Q: How can a nanobody grip a site where greasy helical side chains lie beside a loop bearing both positive and negative charges? The target is an anti-sigma factor antagonist from Gammaproteobacteria.

Target: MNIQTTINRDQSLMRLNGRFDFNSHKTFRETYQQLLDDDSVKEIALDLAQVEYLDSSALGMLLQLKEKADSKRKVIKLKNCSQLARDVLAIANFDKLFEIS

Starting nanobody: QVQLQESGGGLVQPGGSLRLSCAASGFTFSDYVDSWVRQAPGEGREWVSTIIWSVGWTYYADSVKGRFTIARDNVKNTLYLLMDSLKSDDTAVYYCARIVLGYSPKIYWGQGTQVTVSS

Here is the predicted structure of the unmutated complex.
Amino acid sequence: MNIQTTINRDQSLMRLNGRFDFNSHKTFRETYQQLLDDDSVKEIALDLAQVEYLDSSALGMLLQLKEKADSKRKVIKLKNCSQLARDVLAIANFDKLFEIS
Amino acid sequence: QVQLQESGGGLVQPGGSLRLSCAASGFTFSDYVDSWVRQAPGEGREWVSTIIWSVGWTYYADSVKGRFTIARDNVKNTLYLLMDSLKSDDTAVYYCARIVLGYSPKIYWGQGTQVTVSS
Repeated sequence: MNIQTTINRDQSLMRLNGRFDFNSHKTFRETYQQLLDDDSVKEIALDLAQVEYLDSSALGMLLQLKEKADSKRKVIKLKNCSQLARDVLAIANFDKLFEIS
Repeated sequence: QVQLQESGGGLVQPGGSLRLSCAASGFTFSDYVDSWVRQAPGEGREWVSTIIWSVGWTYYADSVKGRFTIARDNVKNTLYLLMDSLKSDDTAVYYCARIVLGYSPKIYWGQGTQVTVSS
């Protein structure tokens, strides 16, 4: 999985490309940790448009990110979810944890 | 053909207990996210609990936390909801849902089982 990161003022975007699965753990964590440690960043948006594959470890990584972001008072948003991805996330109650667009 | 079938609903007095079962058949592999969802008369669906199999995480709606337990028996391929200290507000049709993840995630729903908490 490849991740492109952009920052505009207090808003950051992580554009995910490829497989969001167990093998993505290190790359995902290292990338979001840099944004969590940046005091100027108040929002981390994840762009899921180019995610081809999703496993349950990816859901666990999202929950971990949410928990860490809450402790630093940062907002996590999920962007460009397909309708099927939105439905999947809603069944797991992720729409209560994340702002999904 | 895959199928989810709920059972174990019924009429129970306040303070009582029930165990709901969701029997799964025809599923060939096990990267699942399983949930219980309920719908009271005239209301939308309300999420109750989820289990994420690969990481072993369970989590609950605030309205049921401490009273309900989600569990799974992998040998029987059955999802459970153990409900204790039932209240009239728990009256609803309870559905199990299974998300199969991968390249093309899919959601499967059971038919629902009625739980009625009434004196």

A: It has to cover nonpolar surface while giving any buried polar groups a partner. All structures and outcomes here are computed, so real binding may differ. Numbering is sequential along each chain and follows no antibody scheme.

Q: The binder's Ser54, in CDR2, hydrogen-bonds to target Ser56, while its Tyr103, in CDR3, bonds to target Arg19 and rests against Tyr53. What does S54N + Y103K do?

A: Predicted binding is weaker than for the start. Asn54 only grazes target Ser56, Lys103 only grazes target Glu52 and Tyr53, and binder Leu101 leaves target Leu54. The lost hydrogen bonds probably matter, though neither replacement is isolated.

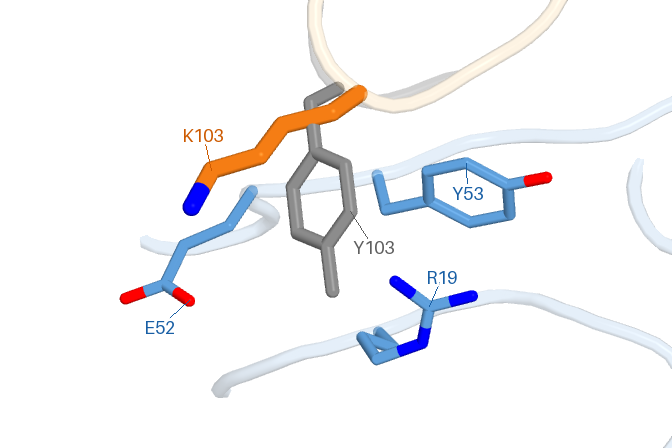
Y103K, with the old side chain gray, the new one orange, and target Arg19, Glu52 and Tyr53 blue. Here and below, any dashes link polar atoms that lie close in one sampled model; some don't hold up in repeat predictions, and the text doesn't count them.

Q: Binder Ile52, in CDR2, lies against target Ser56. What about I52W?

A: It is expected to reduce affinity. The model cannot place this design reliably, so crowding by the larger ring is only a guess.

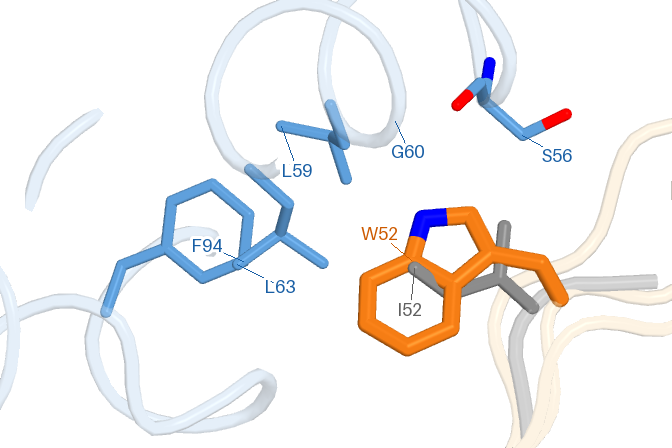
I52W beside target Ser56, Leu59, Gly60, Leu63 and Phe94.

Q: In CDR3, Gly102 makes a backbone-to-backbone hydrogen bond with target Leu54, and Pro105 touches target Leu84. How does G102I + P105M fare?

A: Predicted binding is far weaker, and no dependable arrangement emerges. Glycine permits backbone angles that isoleucine resists, which might disrupt the pairing, but this design cannot separate the replacements.

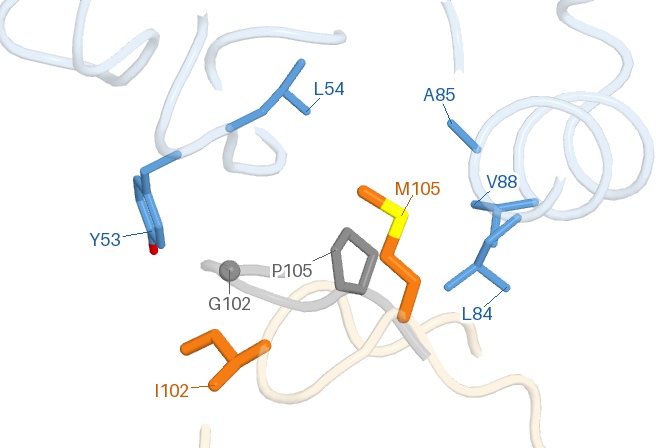
G102I + P105M near target Tyr53, Leu54, Leu84, Ala85 and Val88.

Q: And I99E, where the CDR3 isoleucine covers target Val88 and Ile91?

A: That is predicted to impair binding. Its geometry is uncertain, but burying a carboxylate against nonpolar side chains is likely to be costly.

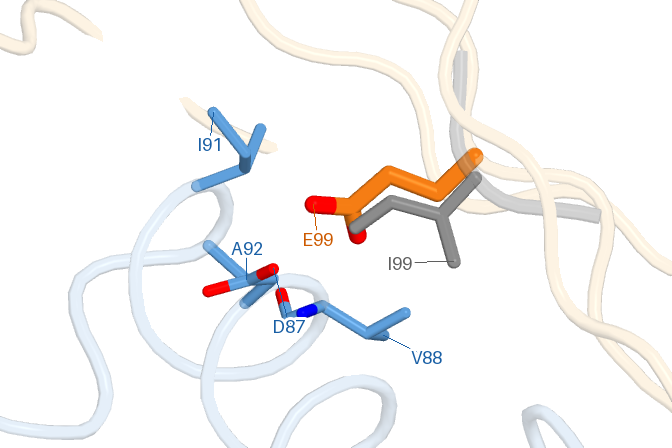
I99E with target Asp87, Val88, Ile91 and Ala92.

Q: Ile107, also in CDR3, meets target Asp87, Val88 and Ile91. What follows from I107V?

A: It is expected to enhance affinity greatly, and this design becomes the running best. Val107 keeps target Val88 and Ile91 but clears Asp87. Binder Val33, Ser35 and Ile52 gain packing against target Ser56, Ile91 and Leu59 respectively, while binder Trp57 leaves target Gly60. Removing one carbon may let the whole nanobody settle more snugly.

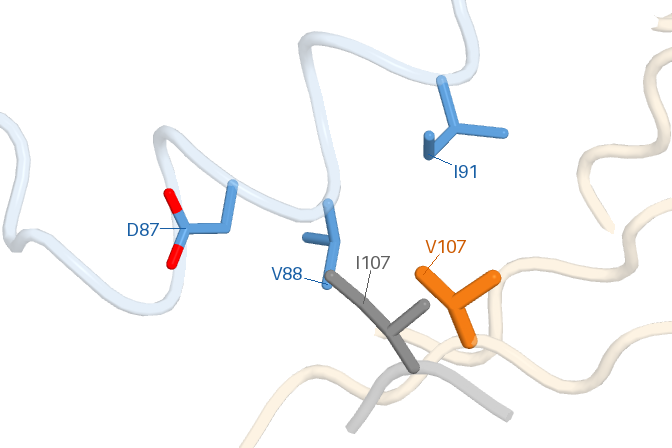
I107V beside target Asp87, Val88 and Ile91.

Q: Binder Ile99 now touches target Val88, Ile91 and Ala92. What happens with I99P?

A: It is predicted to be strongly deleterious. Pro99 meets target Leu59 instead, and despite some new contacts elsewhere, binder Ser35 loses its hydrogen bond and packing with target Ile91. Proline probably covers this helix poorly and may distort the base of CDR3.

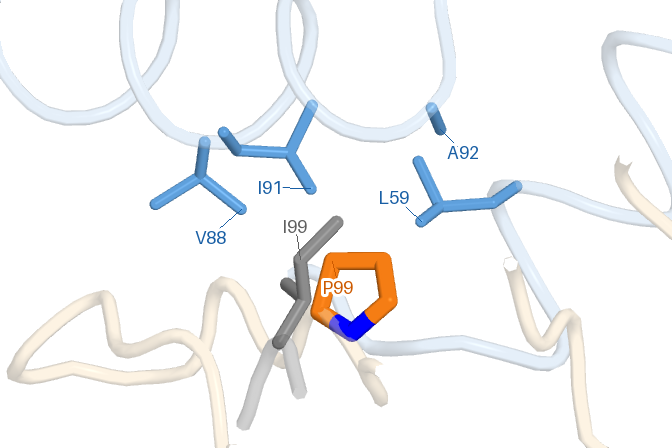
I99P among target Leu59, Val88, Ile91 and Ala92.

Q: Thr58 in CDR2 makes no lasting contact with the target. Does T58S matter?

A: It is predicted to improve binding and joins I107V in the running best. Ser58 has no consistent target partner either, so the contacts do not explain the gain.

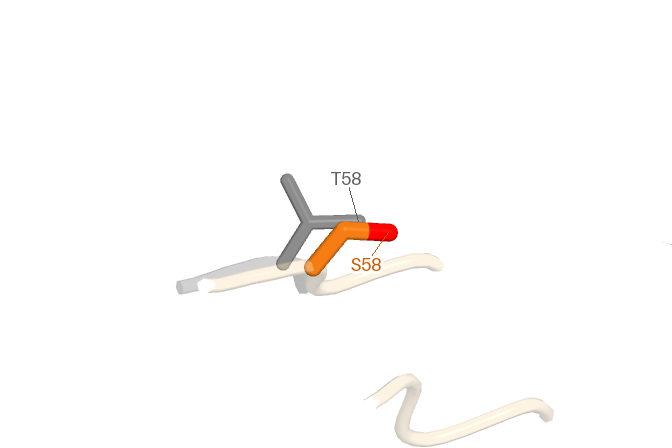
T58S, with no target residue near enough to be drawn.

Q: Binder Tyr103 bonds to target Arg19 and now leans on both Glu52 and Tyr53. What about Y103W?

A: Predicted binding is much weaker. Trp103 retains that packing but loses the bond to target Arg19, and binder Trp47 leaves target Ala92. As lysine also lacks this bond, the tyrosine hydroxyl looks important.

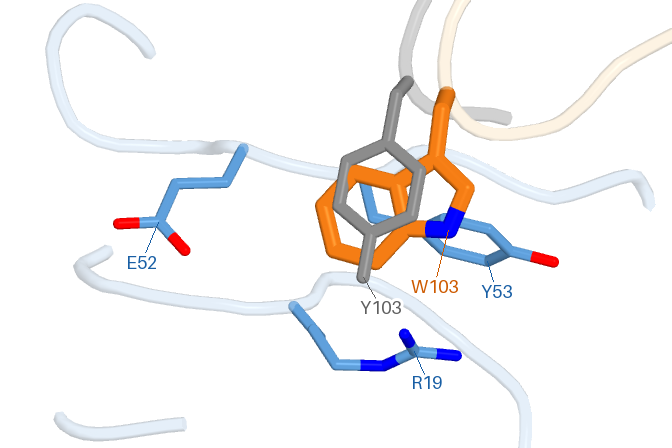
Y103W next to target Arg19, Glu52 and Tyr53.

Q: Tyr59 in CDR2 touches target Leu63 and Ala92 and hydrogen-bonds to the latter's backbone. What does Y59F do?

A: It is expected to reduce affinity sharply. Phe59 keeps only target Leu63. Binder Trp57 regains target Gly60, but binder Ser35 and Trp47 lose target Ile91 and Ala92 respectively. Only a hydroxyl is removed, so its bond plausibly holds this part of the interface in register.

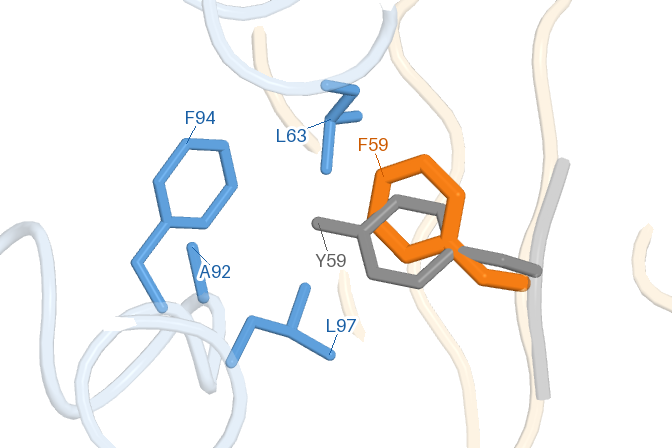
Y59F with target Leu63, Ala92, Phe94 and Leu97.

Q: Binder Val107 sits against target Val88 and Ile91. What if V107I restores isoleucine, now alongside binder Ser58?

A: That is predicted to impair binding severely. Ile107 reaches target Asp87 again, and binder Trp47 loses target Ala92. The comparison in both directions suggests limited room beside the aspartate.

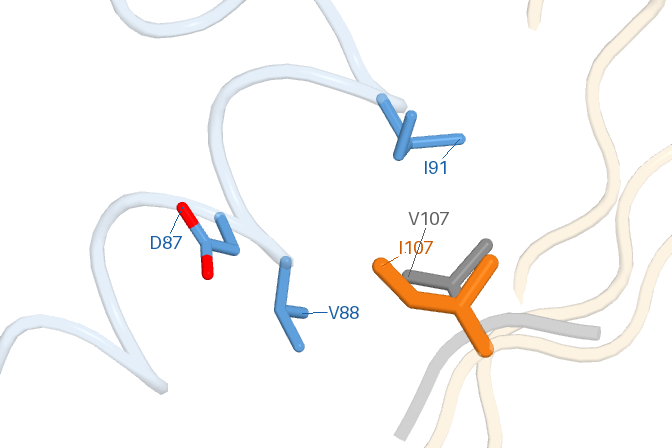
V107I against target Asp87, Val88 and Ile91.

Q: Trp57 in CDR2 covers target Leu63 and Gln64, and binder Pro105 touches target Leu84 and Val88. How does W57N + P105F compare?

A: Predicted binding is far weaker than for the running best. Asn57 makes no stable contact, Phe105 reaches target Leu54, Ala85, Val88 and Leu89, and binder Tyr103 leaves target Glu52. Losing the broad tryptophan surface may outweigh the new packing, though either replacement could be responsible.

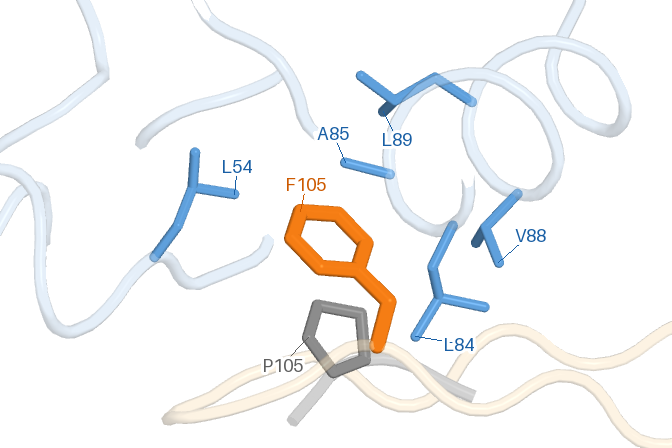
P105F among target Leu54, Leu84, Ala85, Val88 and Leu89.

Q: Thr50 in CDR2 rests on target Ala92, and Leu101 in CDR3 spans target Leu54, Asp55, Ser56 and Leu59. What about T50V + L101V?

A: The pair is predicted to be highly deleterious. Val50 shifts to target Phe94, and Val101 keeps only target Asp55 and Ser56. The binder's framework picks up target Phe94, Lys96 and Leu97, while its Ser35 and Trp57 lose target Ile91 and Leu63 respectively. This suggests a slide into a less favorable position.

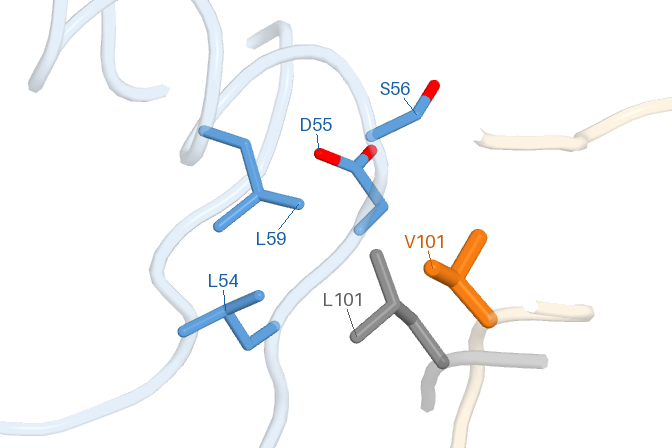
L101V beside target Leu54, Asp55, Ser56 and Leu59.

Q: Ser104 in CDR3 just brushes target Leu84. And S104V?

A: It is predicted to be neutral, and serine stays. Valine also only skims target Leu84, so its extra nonpolar surface probably goes unused.

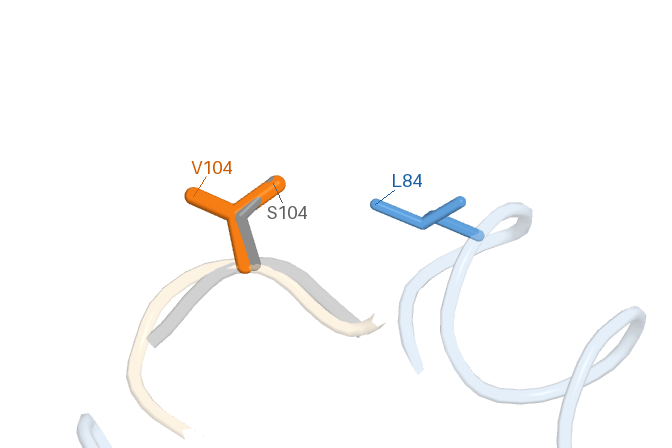
S104V near target Leu84.

Q: Asp34 in CDR1 has no regular target partner, while binder Pro105 still touches target Leu84 and Val88. What comes of D34E + P105M?

A: Predicted binding is stronger, and both replacements enter the running best. Glu34 also lacks a regular partner, but Met105 reaches target Leu54, Ala85, Val88 and Leu89, while binder Tyr103 leaves target Glu52. Flexible methionine plausibly suits this nonpolar patch, although Glu34 may contribute indirectly. The result also casts suspicion on G102I in the earlier pairing with P105M.

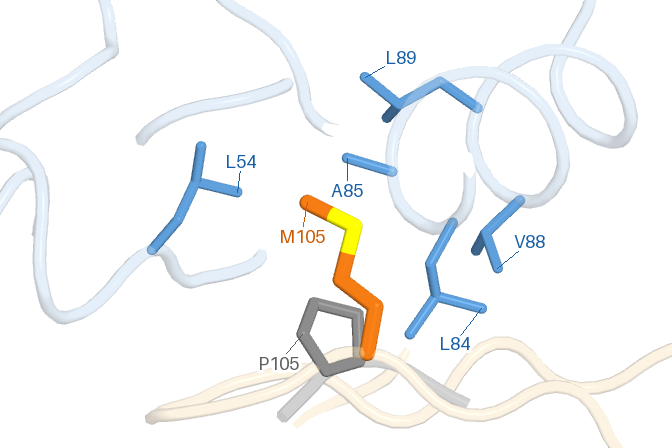
P105M among target Leu54, Leu84, Ala85, Val88 and Leu89.

Q: What does T50V do alone, with binder Thr50 still resting on target Ala92?

A: It is expected to reduce affinity greatly. Val50 hardly reaches target Ala92. CDR3 gains some contacts, but binder Ser35 loses target Ile91 and binder Val33 loses target Leu59. Valine resembles threonine in size, so the hydroxyl seems to matter, even without a modelled hydrogen bond to the target.

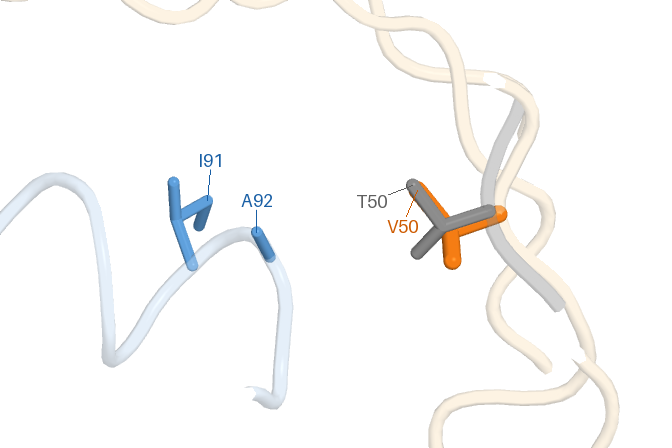
T50V next to target Ile91 and Ala92.

Q: Val33 in CDR1 lies against target Ser56 and Leu59. How about V33K?

A: Predicted binding is much weaker, with no trustworthy placement of the design. A long, charged side chain probably fits poorly beside the target's leucine.

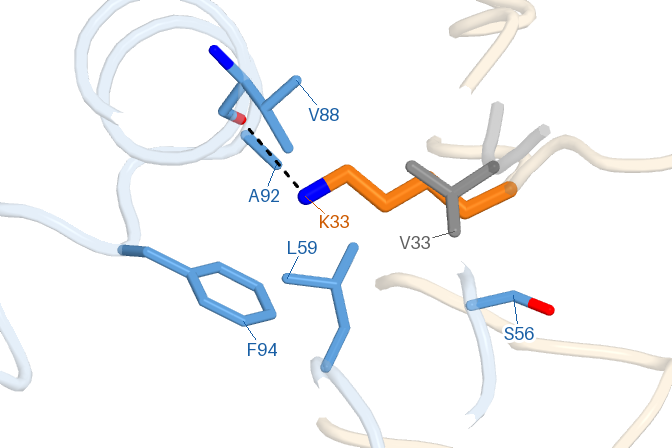
V33K with target Ser56, Leu59, Val88, Ala92 and Phe94.

Q: Ser35, also in CDR1, touches target Ile91 and hydrogen-bonds to its backbone. What does S35I change?

A: It is predicted to impair binding. Ile35 meets target Ala92 instead, and the neighbors rearrange: binder Thr50 trades packing for a bond to that alanine's backbone, and binder Val33 loses target Ser56 and Leu59. The new contacts apparently cannot make up for this and the missing serine bond.

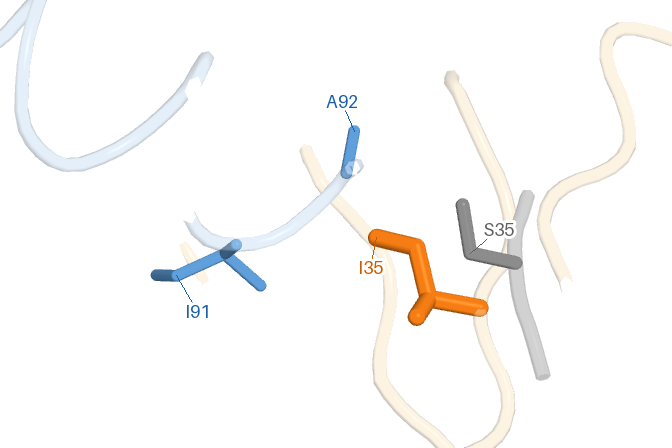
S35I beside target Ile91 and Ala92.

Q: With binder Val33 on target Ser56 and Leu59, and binder Tyr103 engaging target Arg19 and Tyr53, what about V33W + Y103W?

A: That is predicted to be strongly deleterious. Trp33 reaches target Leu59, Val88 and Ala92, while Trp103 touches target Glu52 and Tyr53 without bonding to Arg19. Binder Ser35, Trp57 and Tyr59 each lose packing, perhaps because the added bulk pushes them away. Y103W is unfavorable alone, so the share due to V33W is unclear.

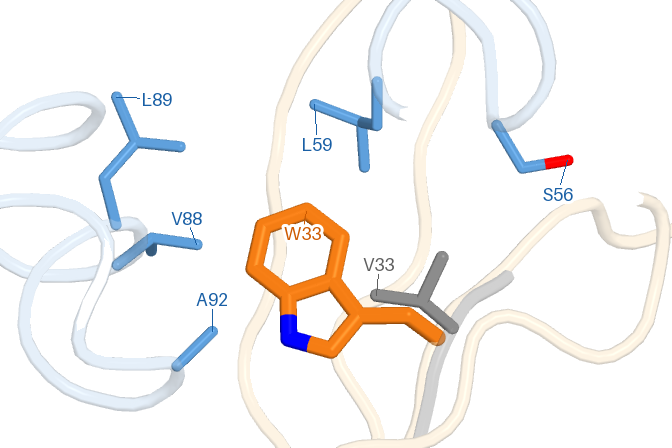
V33W among target Ser56, Leu59, Val88, Leu89 and Ala92.

Q: Binder Ile99 covers target Val88 and Ile91, and binder Val107 also touches that isoleucine. What happens with I99P + V107E?

A: Predicted binding is far weaker, and the geometry is unresolved. I99P is already unfavorable alone, and glutamate may add a penalty by bringing charge to a nonpolar surface near target Asp87.

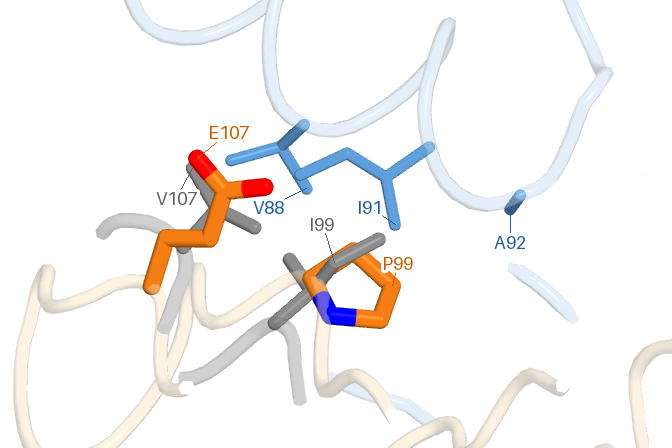
I99P + V107E near target Val88, Ile91 and Ala92.

Q: Which design ranks highest overall?

A: The one carrying D34E + T58S + P105M + I107V. Its predicted binding is far stronger than that of the start, and its interface is modelled with confidence.

Its sequence: QVQLQESGGGLVQPGGSLRLSCAASGFTFSDYVESWVRQAPGEGREWVSTIIWSVGWSYYADSVKGRFTIARDNVKNTLYLLMDSLKSDDTAVYYCARIVLGYSMKVYWGQGTQVTVSS

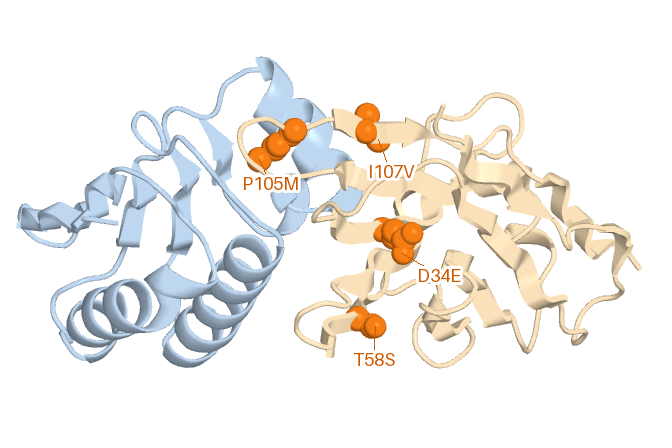
The whole final complex, with the target pale blue, the binder pale orange and side chains that differ from the start as orange spheres.

Q: What does this target want from a binder?

A: The predictions favor closely fitted nonpolar side chains over its helices. Binder Ile99, Val107 and Trp109 gather around target Ile91, with valine clearly preferred to isoleucine at 107. Binder Val33, Ile52 and Leu101 cover target Ser56 and Leu59, and binder Trp57 lays its ring over target Leu63 and Gln64. Binder Met105, favored together with Glu34, extends to target Ala85 and Leu89.

They also favor precise hydrogen bonds around that packing: binder Ser35 and Tyr59 to the backbone of target Ile91 and Ala92, binder Tyr103 to target Arg19, and binder Gly102 to the backbone of target Leu54. Binder Asp31 and Ser54 both bond to target Ser56, and threonine is preferred to valine at binder position 50.

On the binder, the predictions argue against charge at 33 or 99, proline at 99, tryptophan at 52, and giving up the hydroxyls at 35, 50, 59 or 103. Even against this greasy site, added nonpolar surface seems useful only where it fits and leaves the hydrogen bonds intact.